The target is a nuclear transport factor 2 family protein.

Target sequence: MTAQATDRDAILRVAQDYVEGMLFADESRLRSAFHPQCRIIGHFRGELEWLSLDDFVGALLDAGPALAEGGTPVWDVQALDITGDAASLKVVDDYAEMRFTDYLSLLKIGGRWSIINKLYYLHD

Starting nanobody sequence: QLQLVESGGGLVQPGGSLRLSCEASGSTSGIFKMAWYRQAPGKQRELVAWINGYGDADYADSVKGRFTISRDNAKNTVYLQMNSLRPEDTAIYYCAAYEREPGGADIHWGKGTPVTVSS

Modelled complex:
């Protein structure tokens, strides 16, 4: 077993907290997945977004859950590349009847992985 | 522009039933979730039930087992079947639609339909 296998499991748990935090409007899980200084960046319906974590979390909490209790989150890991304390994770996920490809940058700080950047593409 | 029109409210005796309807019209393509809220006199507006485009639904504890939210997939219409009505269900019932927009969602409100449960 390599240190990278342990890091892979930790990163996937962070991704799960992000996806499920978003779907269930769970602030605690969202903030546990993201670094406080992260940015959420992409184009939504032709408009550039460049959000702080607080704006992203606030918008999700205002919308409330997009998936009912007991519902099955739909997401899939496309690629994960880990080098030392840095990682790049590509995920396809469904939120609010929309499909996103997320490019997540992660950093290990003090033994803990966090998403430091979300770059997304909204599929048609 | 998105418009929400509620109907089906009225006066009903305790133990009776009503079916509320909410039709969304105009720019509806961005709606991903629809909901019913209610507001009794002197009370805060509270969520009653919501339904997403896949038919997943959830309910306030106070109405579970008595109320059913449903959606007509051929129309942008959502229904609230209210059974075993009680005086405490008396309120103005509001339809809400959640529209996707940059940075999250916007909530659109109907004008409400009054429901009175009384003998």
């Amino acid at each position: 077993m390599t240190a990278q296998a342990t890091d892979r499991d930790a990163i996937l748990r962070v991704a799960q907290d992000y996806v499920e935090g978003m779907l269930f409007a769970d602030e605690s899980r969202l903030r546990s997945a993201f670094h406080p200084q992260c940015r959420i960046i992409g184009h939504f319906r032709g408009e550039l977004e460049w959000l702080s974590l607080d704006d992203f979390v606030g918008a999700l909490l205002d919308a409330g859950p997009a998936l009912a209790e007991g519902g099955t989150p739909v997401w899939d890991v496309q690629a994960l590349d880990i080098t030392g304390d840095a990682a790049s994770l590509k995920v396809v996920d469904d939120y609010a009847e929309m499909r996103f490809t997320d490019y997540l940058s992660l950093l290990k700080i003090g033994g803990r992985w966090s998403i430091i950047n979300k770059l997304y593409y909204l599929h048609d | 522009q998105l418009q929400l029109v509620e109907s089906g409210g009225g006066l009903v005796q305790p133990g009776g039933s009503l079916r509320l309807s909410c039709e969304a019209s105009g720019s509806t393509s961005g709606i991903f979730k629809m909901a019913w809220y209610r507001q009794a006199p002197g009370k805060q507006r509270e969520l009653v039930a919501w339904i997403n485009g896949y038919g997943d639904a959830d309910y306030a504890d106070s109405v579970k087992g008595r109320f059913t939210i449903s959606r007509d997939n051929a129309k942008n219409t959502v229904y609230l079947q209210m059974n075993s009505l009680r005086p405490e269900d008396t309120a103005i019932y509001y339809c809400a639609a959640y529209e996707r927009e940059p940075g999250g969602a916007d909530i659109h409100w109907g004008k409400g339909t009054p429901v009175t449960v009384s003998s």

All structures and binding effects described here come from computation, not from experiment.

## Design 1: positions 52 and 104

With residues numbered sequentially along each chain, the binder's replacements are Asn52 to Lys in CDR2 and Gly104 to Val in CDR3. The pair is predicted to diminish binding. One adds a long, positively charged side chain, and the other restricts a flexible backbone. Neither this design nor the starting nanobody can be placed reliably on the target, so contacts cannot explain the loss. The starting sequence remains the working design.

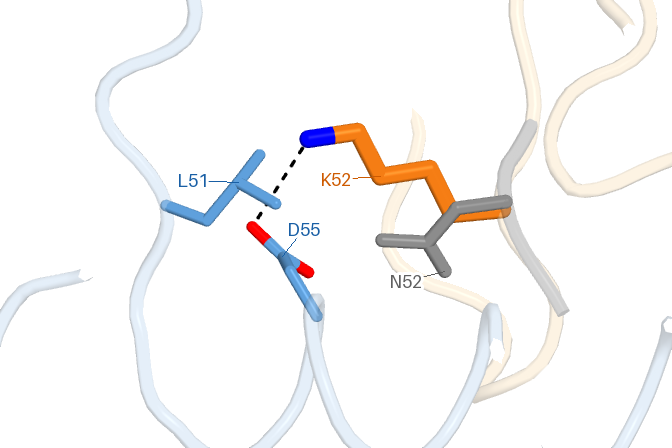
Binder Asn52 to Lys near target Leu51 and Asp55, with the old binder laid onto the new pose, the old side chain in gray, the new one in orange and target residues in blue. Each close-up shows one of several predicted models, with close polar atoms joined by dashes; the text follows the consensus of the predictions, so the two can differ.

## Design 2: positions 101 and 103

Glu101 to Gly and Gly103 to Phe, both in the binder's CDR3, leave predicted binding about the same. The loop loses a negative charge and gains an aromatic ring, but its position on the target stays uncertain. The two replacements could each be neutral or could offset one another. Neither is kept.

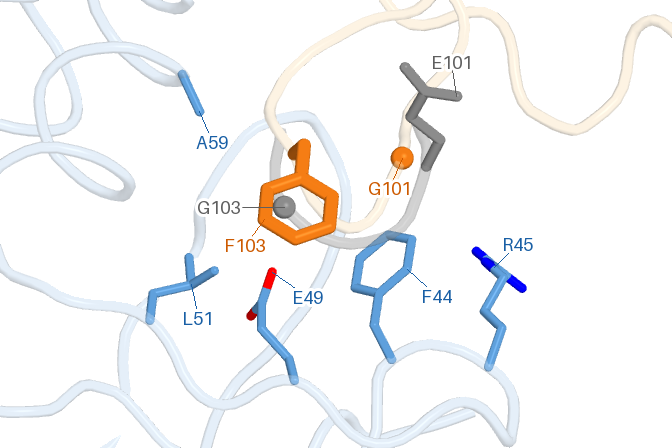
Binder Glu101 to Gly and Gly103 to Phe, shown with target Phe44, Arg45, Glu49, Leu51 and Ala59.

## Design 3: position 50

With Trp50 to Thr in CDR2, the binder is predicted to bind more weakly. A broad aromatic side chain gives way to a small polar one. Because this is the only replacement, it suggests that the size or ring surface of tryptophan is useful, although there is no dependable pose to show how. Trp50 stays.

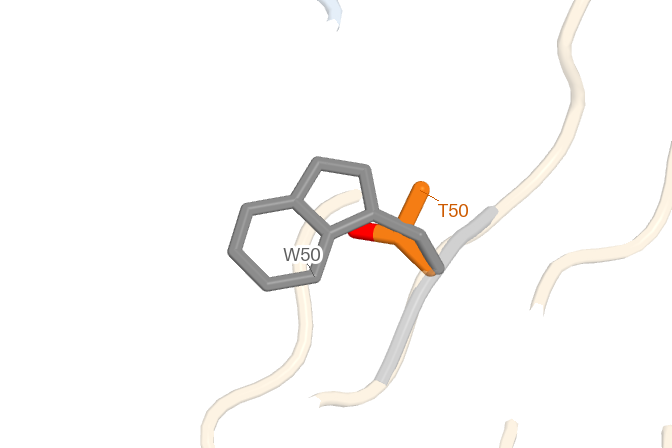
Binder Trp50 to Thr, with the old binder laid onto the new pose and no target residue near enough to draw.

## Design 4: positions 33 and 98

This design combines Lys33 to Phe in the binder's CDR1 with Tyr98 to Met in CDR3. Predicted binding is weaker. Both replacements remove a group that can donate hydrogen bonds and leave a hydrophobic side chain. The binding geometry is unresolved, and the loss cannot be assigned to either position. The working design is unchanged.

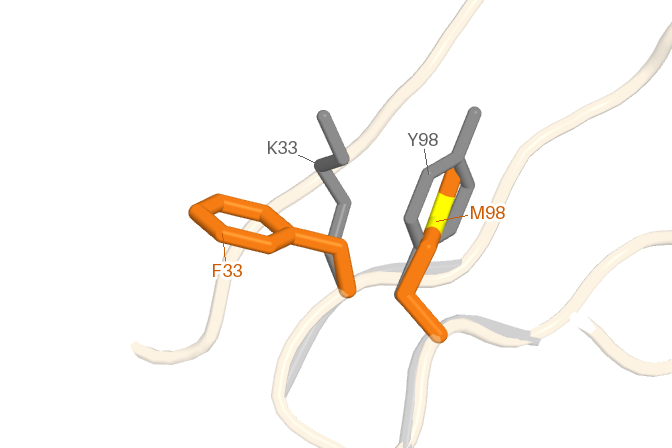
Binder Lys33 to Phe and Tyr98 to Met, with the old binder overlaid on the new pose and no target residue within drawing range.

## Design 5: positions 50 and 107

Trp50 to His in the binder's CDR2 and Ile107 to Asn in CDR3 are together predicted to destabilize the complex. Both positions become more polar, and again no trustworthy contacts are available. The result fits the preference for tryptophan suggested by design 3, though Asn107 may share the responsibility. Both replacements are dropped.

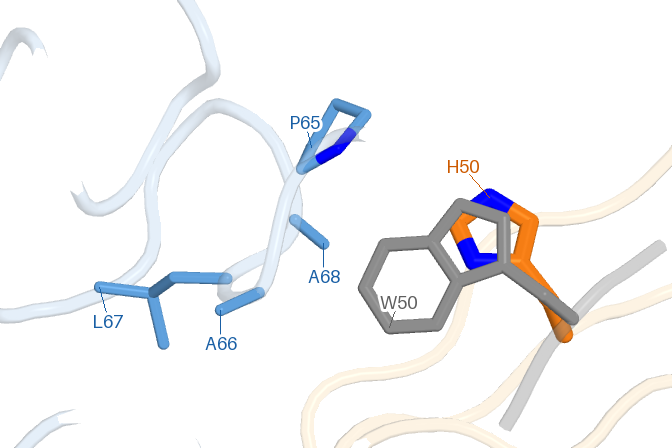
Binder Trp50 to His beside target Pro65, Ala66, Leu67 and Ala68.

## Design 6: positions 58 and 100

The binder takes Asp58 to Ala in CDR2 and Arg100 to Ser in CDR3, and is predicted to bind more weakly. Two oppositely charged side chains become small and neutral, leaving the net charge as it was. With the pose unsettled, the cause of the loss is unclear. The starting sequence continues as the working design.

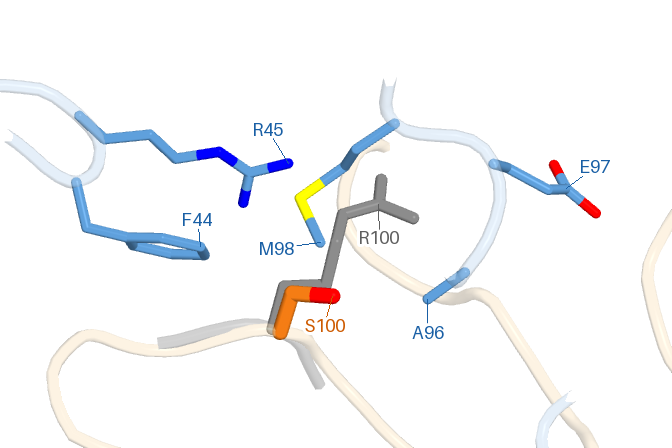
Binder Arg100 to Ser, shown with target Phe44, Arg45, Ala96, Glu97 and Met98.

## Design 7: position 54

Tyr54 to His in the binder's CDR2 makes essentially no difference to predicted binding. The smaller, more polar ring appears to be tolerated, but a binder without a defined placement says little about what this position needs in a formed interface. Tyr54 is retained.

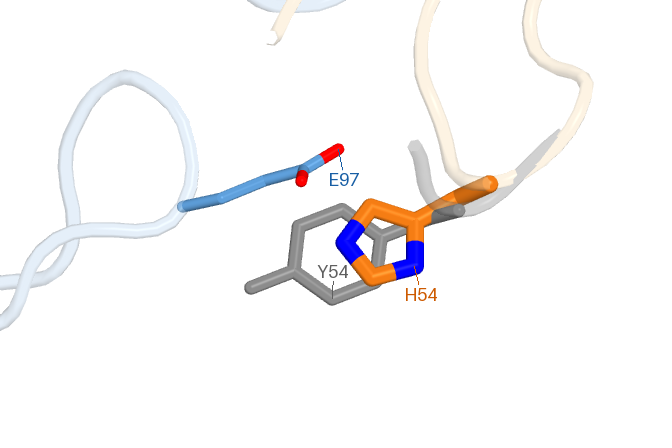
Binder Tyr54 to His near target Glu97.

## Design 8: positions 56 and 102

Asp56 to Glu in the binder's CDR2 comes with Pro102 to Ser in CDR3. The pair is predicted to boost binding, and the nanobody now adopts a well-defined pose. Binder Glu56 rests against target Ala68, in a loop, and hydrogen bonds to its backbone. Binder Ser102 makes only glancing contact with target Phe44, Glu47 and Glu49.

Glutamate has the same charge as aspartate but is one carbon longer, which plausibly lets it reach that backbone. Removing proline may also free CDR3 to take a more suitable shape. This design does not separate the two effects, and both replacements enter the working design.

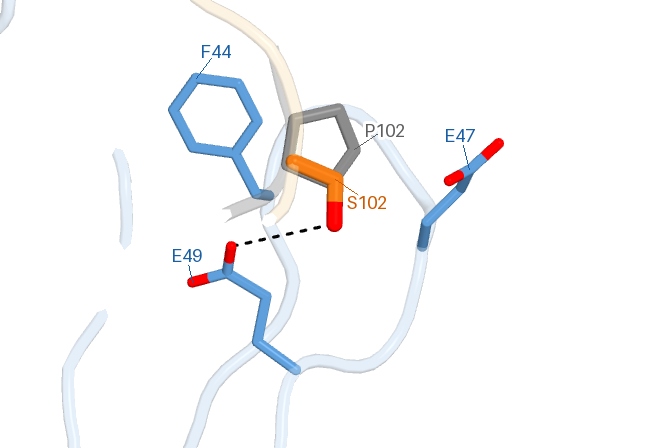
Binder Pro102 to Ser beside target Phe44, Glu47 and Glu49.

## Design 9: positions 52 and 104

With Asn52 to Asp in the binder's CDR2 and Gly104 to Val in CDR3, predicted binding is far weaker. In the working design, binder Asn52 hydrogen bonds to the backbone of target Ala66, and binder Gly104 just brushes target Ala59 on a helix. After the replacements, the binder no longer has a reliable placement.

Aspartate lacks the amide donor of asparagine, so it may be unable to keep the backbone bond. Valine may crowd the helix or prevent a turn that glycine allows. Design 1 also loses ground when these two positions change, but neither design shows which matters more. Asn52 and Gly104 stay.

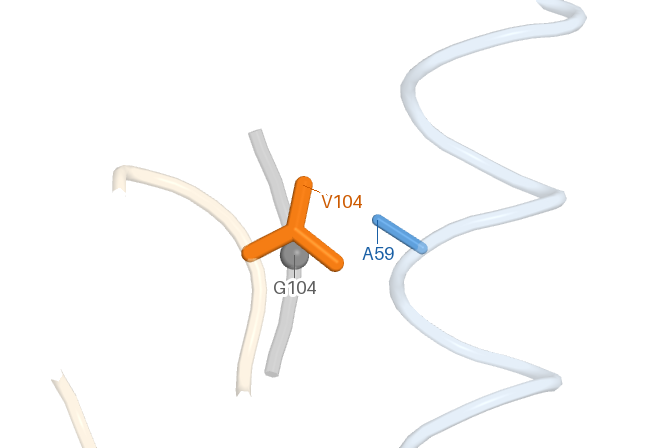
Binder Gly104 to Val near target Ala59, with the variant laid onto the earlier design's pose.

## Design 10: positions 33 and 56

Lys33 to Leu in the binder's CDR1 and Glu56 to Asp in CDR2 are predicted to destabilize the complex greatly. Beforehand, binder Lys33 hydrogen bonds to the backbone of target Ala63 and Pro65, where a helix runs into a loop, and binder Glu56 bonds to the backbone of target Ala68. Afterward, the pose is uncertain.

Carbonyls exposed at the end of a helix are natural partners for lysine's amino group, and leucine offers them no side-chain donor. Shortening residue 56 may loosen a second hold on the same stretch of target. Neither replacement is carried forward.

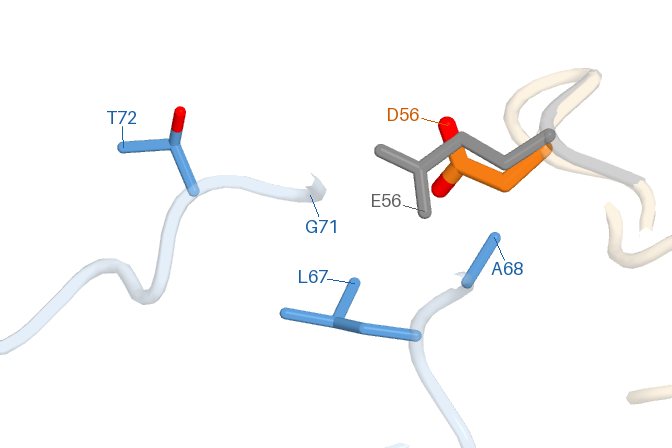
Binder Glu56 to Asp with target Leu67, Ala68, Gly71 and Thr72, the variant being overlaid on the earlier design's pose.

## Design 11: position 101

After the single replacement Glu101 to Arg in CDR3, the binder is predicted to bind much more tightly. Glutamate only grazes target Phe44, a strand residue, whereas arginine lies against it. Arginine's long chain and flat guanidinium group suit an aromatic neighbor. The charge reversal may also help near the acidic target Glu49, although no salt bridge appears.

Contacts shift elsewhere in CDR3 as well. Binder Ser102 gains packing against target Tyr120, and the backbone of binder Gly104 gains a hydrogen bond to target Tyr95. Binder Arg100 loses its packing with target Phe44 and Tyr95 and now sits close to the positively charged target Arg45, while binder Ala105 no longer rests on target Ala63. The gain may therefore reflect a reseating of the loop as well as the new side chain. Arg101 joins the working design.

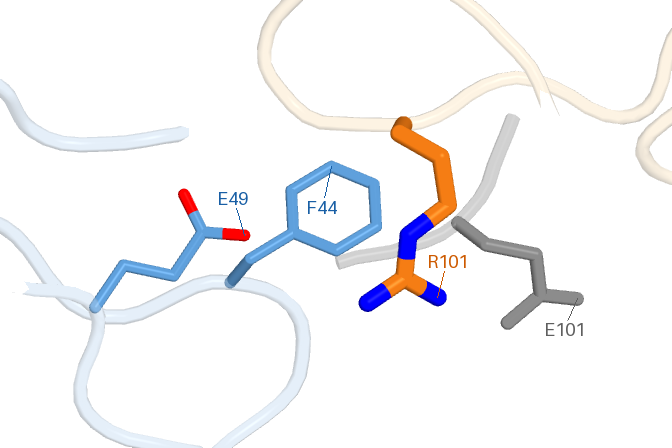
Binder Glu101 to Arg beside target Phe44 and Glu49.

## Design 12: positions 57 and 100

Ala57 to Thr in the binder's CDR2 and Arg100 to Ala in CDR3 are predicted to stabilize the complex. Binder residue 57 has only marginal contact with target Ala68 in either form. At binder position 100, alanine keeps the packing against target Met98, gives up a hydrogen bond to the backbone of target Ala96, and removes the positive charge beside target Arg45.

Relief of that repulsion is a plausible explanation, but a contribution from Thr57 cannot be excluded. Any benefit may also depend on context: design 6 removes Arg100 and fares worse, though it uses serine, carries a different second replacement and lacks Arg101. Thr57 and Ala100 are both carried forward.

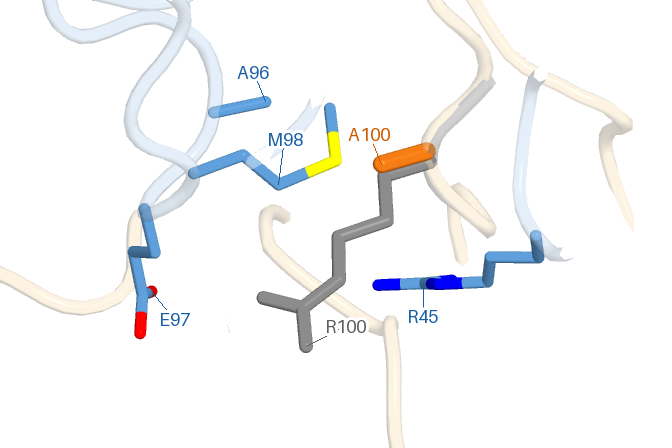
Binder Arg100 to Ala, shown with target Arg45, Ala96, Glu97 and Met98.

## Design 13: position 56

Glu56 to Asp, made alone in the binder's CDR2, is predicted to diminish binding. Aspartate still sits against target Ala68 but loses the hydrogen bond to its backbone. Since the charge is unchanged, reach is the likely difference.

This supports a role for Glu56 in the gain of design 8. The larger loss in design 10 hints that binder Lys33 matters too, although the background sequences differ. The working design keeps Glu56.

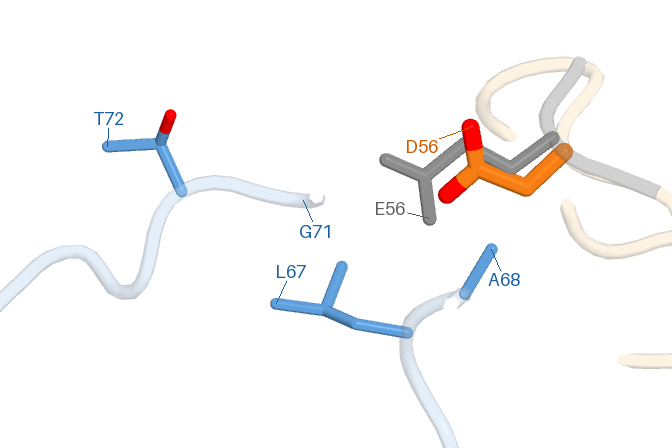
Binder Glu56 to Asp near target Leu67, Ala68, Gly71 and Thr72.

## Design 14: positions 102 and 104

The binder's CDR3 receives Ser102 to Lys and Gly104 to Ser. Predicted binding is much weaker. In the working design, binder Ser102 nestles among target Phe44, Phe100 and Tyr120 and hydrogen bonds to target Glu49, while the backbone of binder Gly104 bonds to target Tyr95. The variant cannot be positioned with any certainty.

Lysine could in principle pair with target Glu49, but it may be too long for the aromatic recess that serine occupies. A side chain at binder position 104 may also disturb the loop's backbone. Either or both could be responsible, and neither is kept.

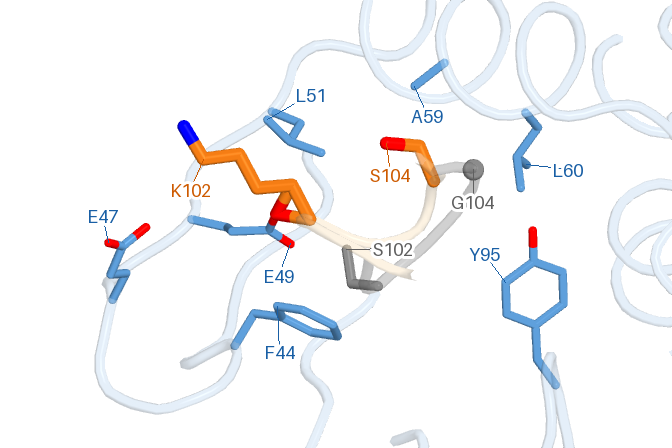
Binder Ser102 to Lys and Gly104 to Ser, shown with target Phe44, Glu47, Glu49, Leu51, Ala59, Leu60 and Tyr95.

## Design 15: position 103

Gly103 to Ile in the binder's CDR3 is predicted to diminish binding sharply. Glycine lightly contacts target Phe56, Ala59, Leu60 and Tyr95. Isoleucine instead presses against target Leu51, and other contacts disappear: binder Ser102 with target Tyr120, the backbone hydrogen bond between binder Gly104 and target Tyr95, and even binder Phe32 in CDR1 with target Ala66.

Although the surroundings are hydrophobic, the branched side chain seems to displace the loop and cost more than it adds. Phenylalanine at this position brings no net penalty in design 2, but there it accompanies another replacement in a binder with no established pose to disrupt. Gly103 stays.

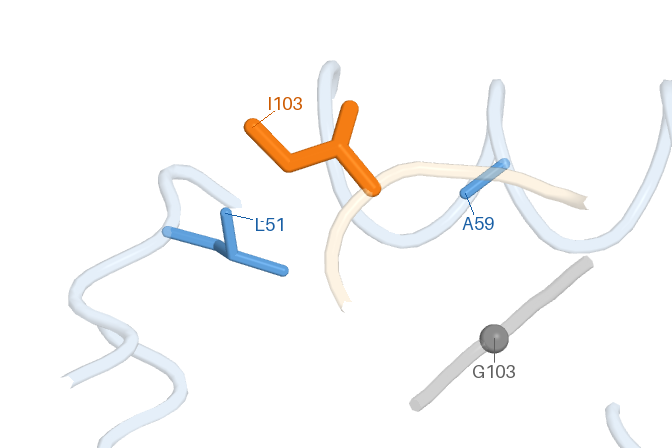
Binder Gly103 to Ile near target Leu51 and Ala59, with the old binder laid onto the new pose.

## What the predictions favor

The best overall is design 12, which is predicted to bind much more tightly than the starting nanobody and has a confidently modelled interface. It carries Asp56 to Glu, Ala57 to Thr, Arg100 to Ala, Glu101 to Arg and Pro102 to Ser.

Final sequence: QLQLVESGGGLVQPGGSLRLSCEASGSTSGIFKMAWYRQAPGKQRELVAWINGYGETDYADSVKGRFTISRDNAKNTVYLQMNSLRPEDTAIYYCAAYEARSGGADIHWGKGTPVTVSS

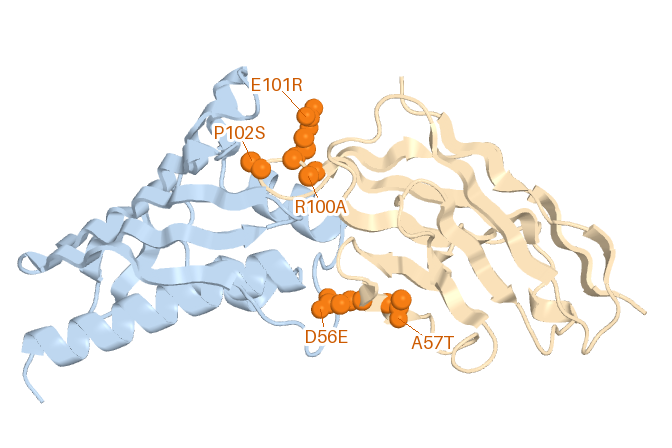
The whole final complex, with the target in pale blue, the binder in pale orange and the side chains that differ from the start as orange spheres.

Along the target's helix end and loop from Ala63 to Ala68, the predictions favor polar side chains that can reach exposed backbone. Binder Lys33, Asn52 and Glu56 supply these hydrogen bonds, with the clearest evidence for glutamate over aspartate at 56. Aromatic residues surround them: binder Trp50 covers target Leu67 and Ala68, binder Phe32 meets target Ala66 and Ala96, and binder Tyr98 rests on target Ala63. Binder Tyr54 lies against target Leu67 and Glu97, and the backbone of binder Gly53 bonds to that same glutamate. Among these rings, only Trp50 has support from a single replacement.

Around target Phe44, Tyr95, Met98 and Tyr120, the predictions favor a CDR3 with one long side chain among small ones. In the binder, that means arginine at 101 against the aromatic surface, a small neutral residue at 100, a small hydrogen-bonding residue at 102, and glycines at 103 and 104.

Single replacements argue against shrinking binder Trp50, shortening Glu56, returning to glutamate at 101 or placing isoleucine at 103. Paired replacements argue, less decisively, against removing the binder's donors at 33 and 52, placing lysine or proline at 102, adding a side chain at 104, or leaving a positive charge at 100 beside target Arg45.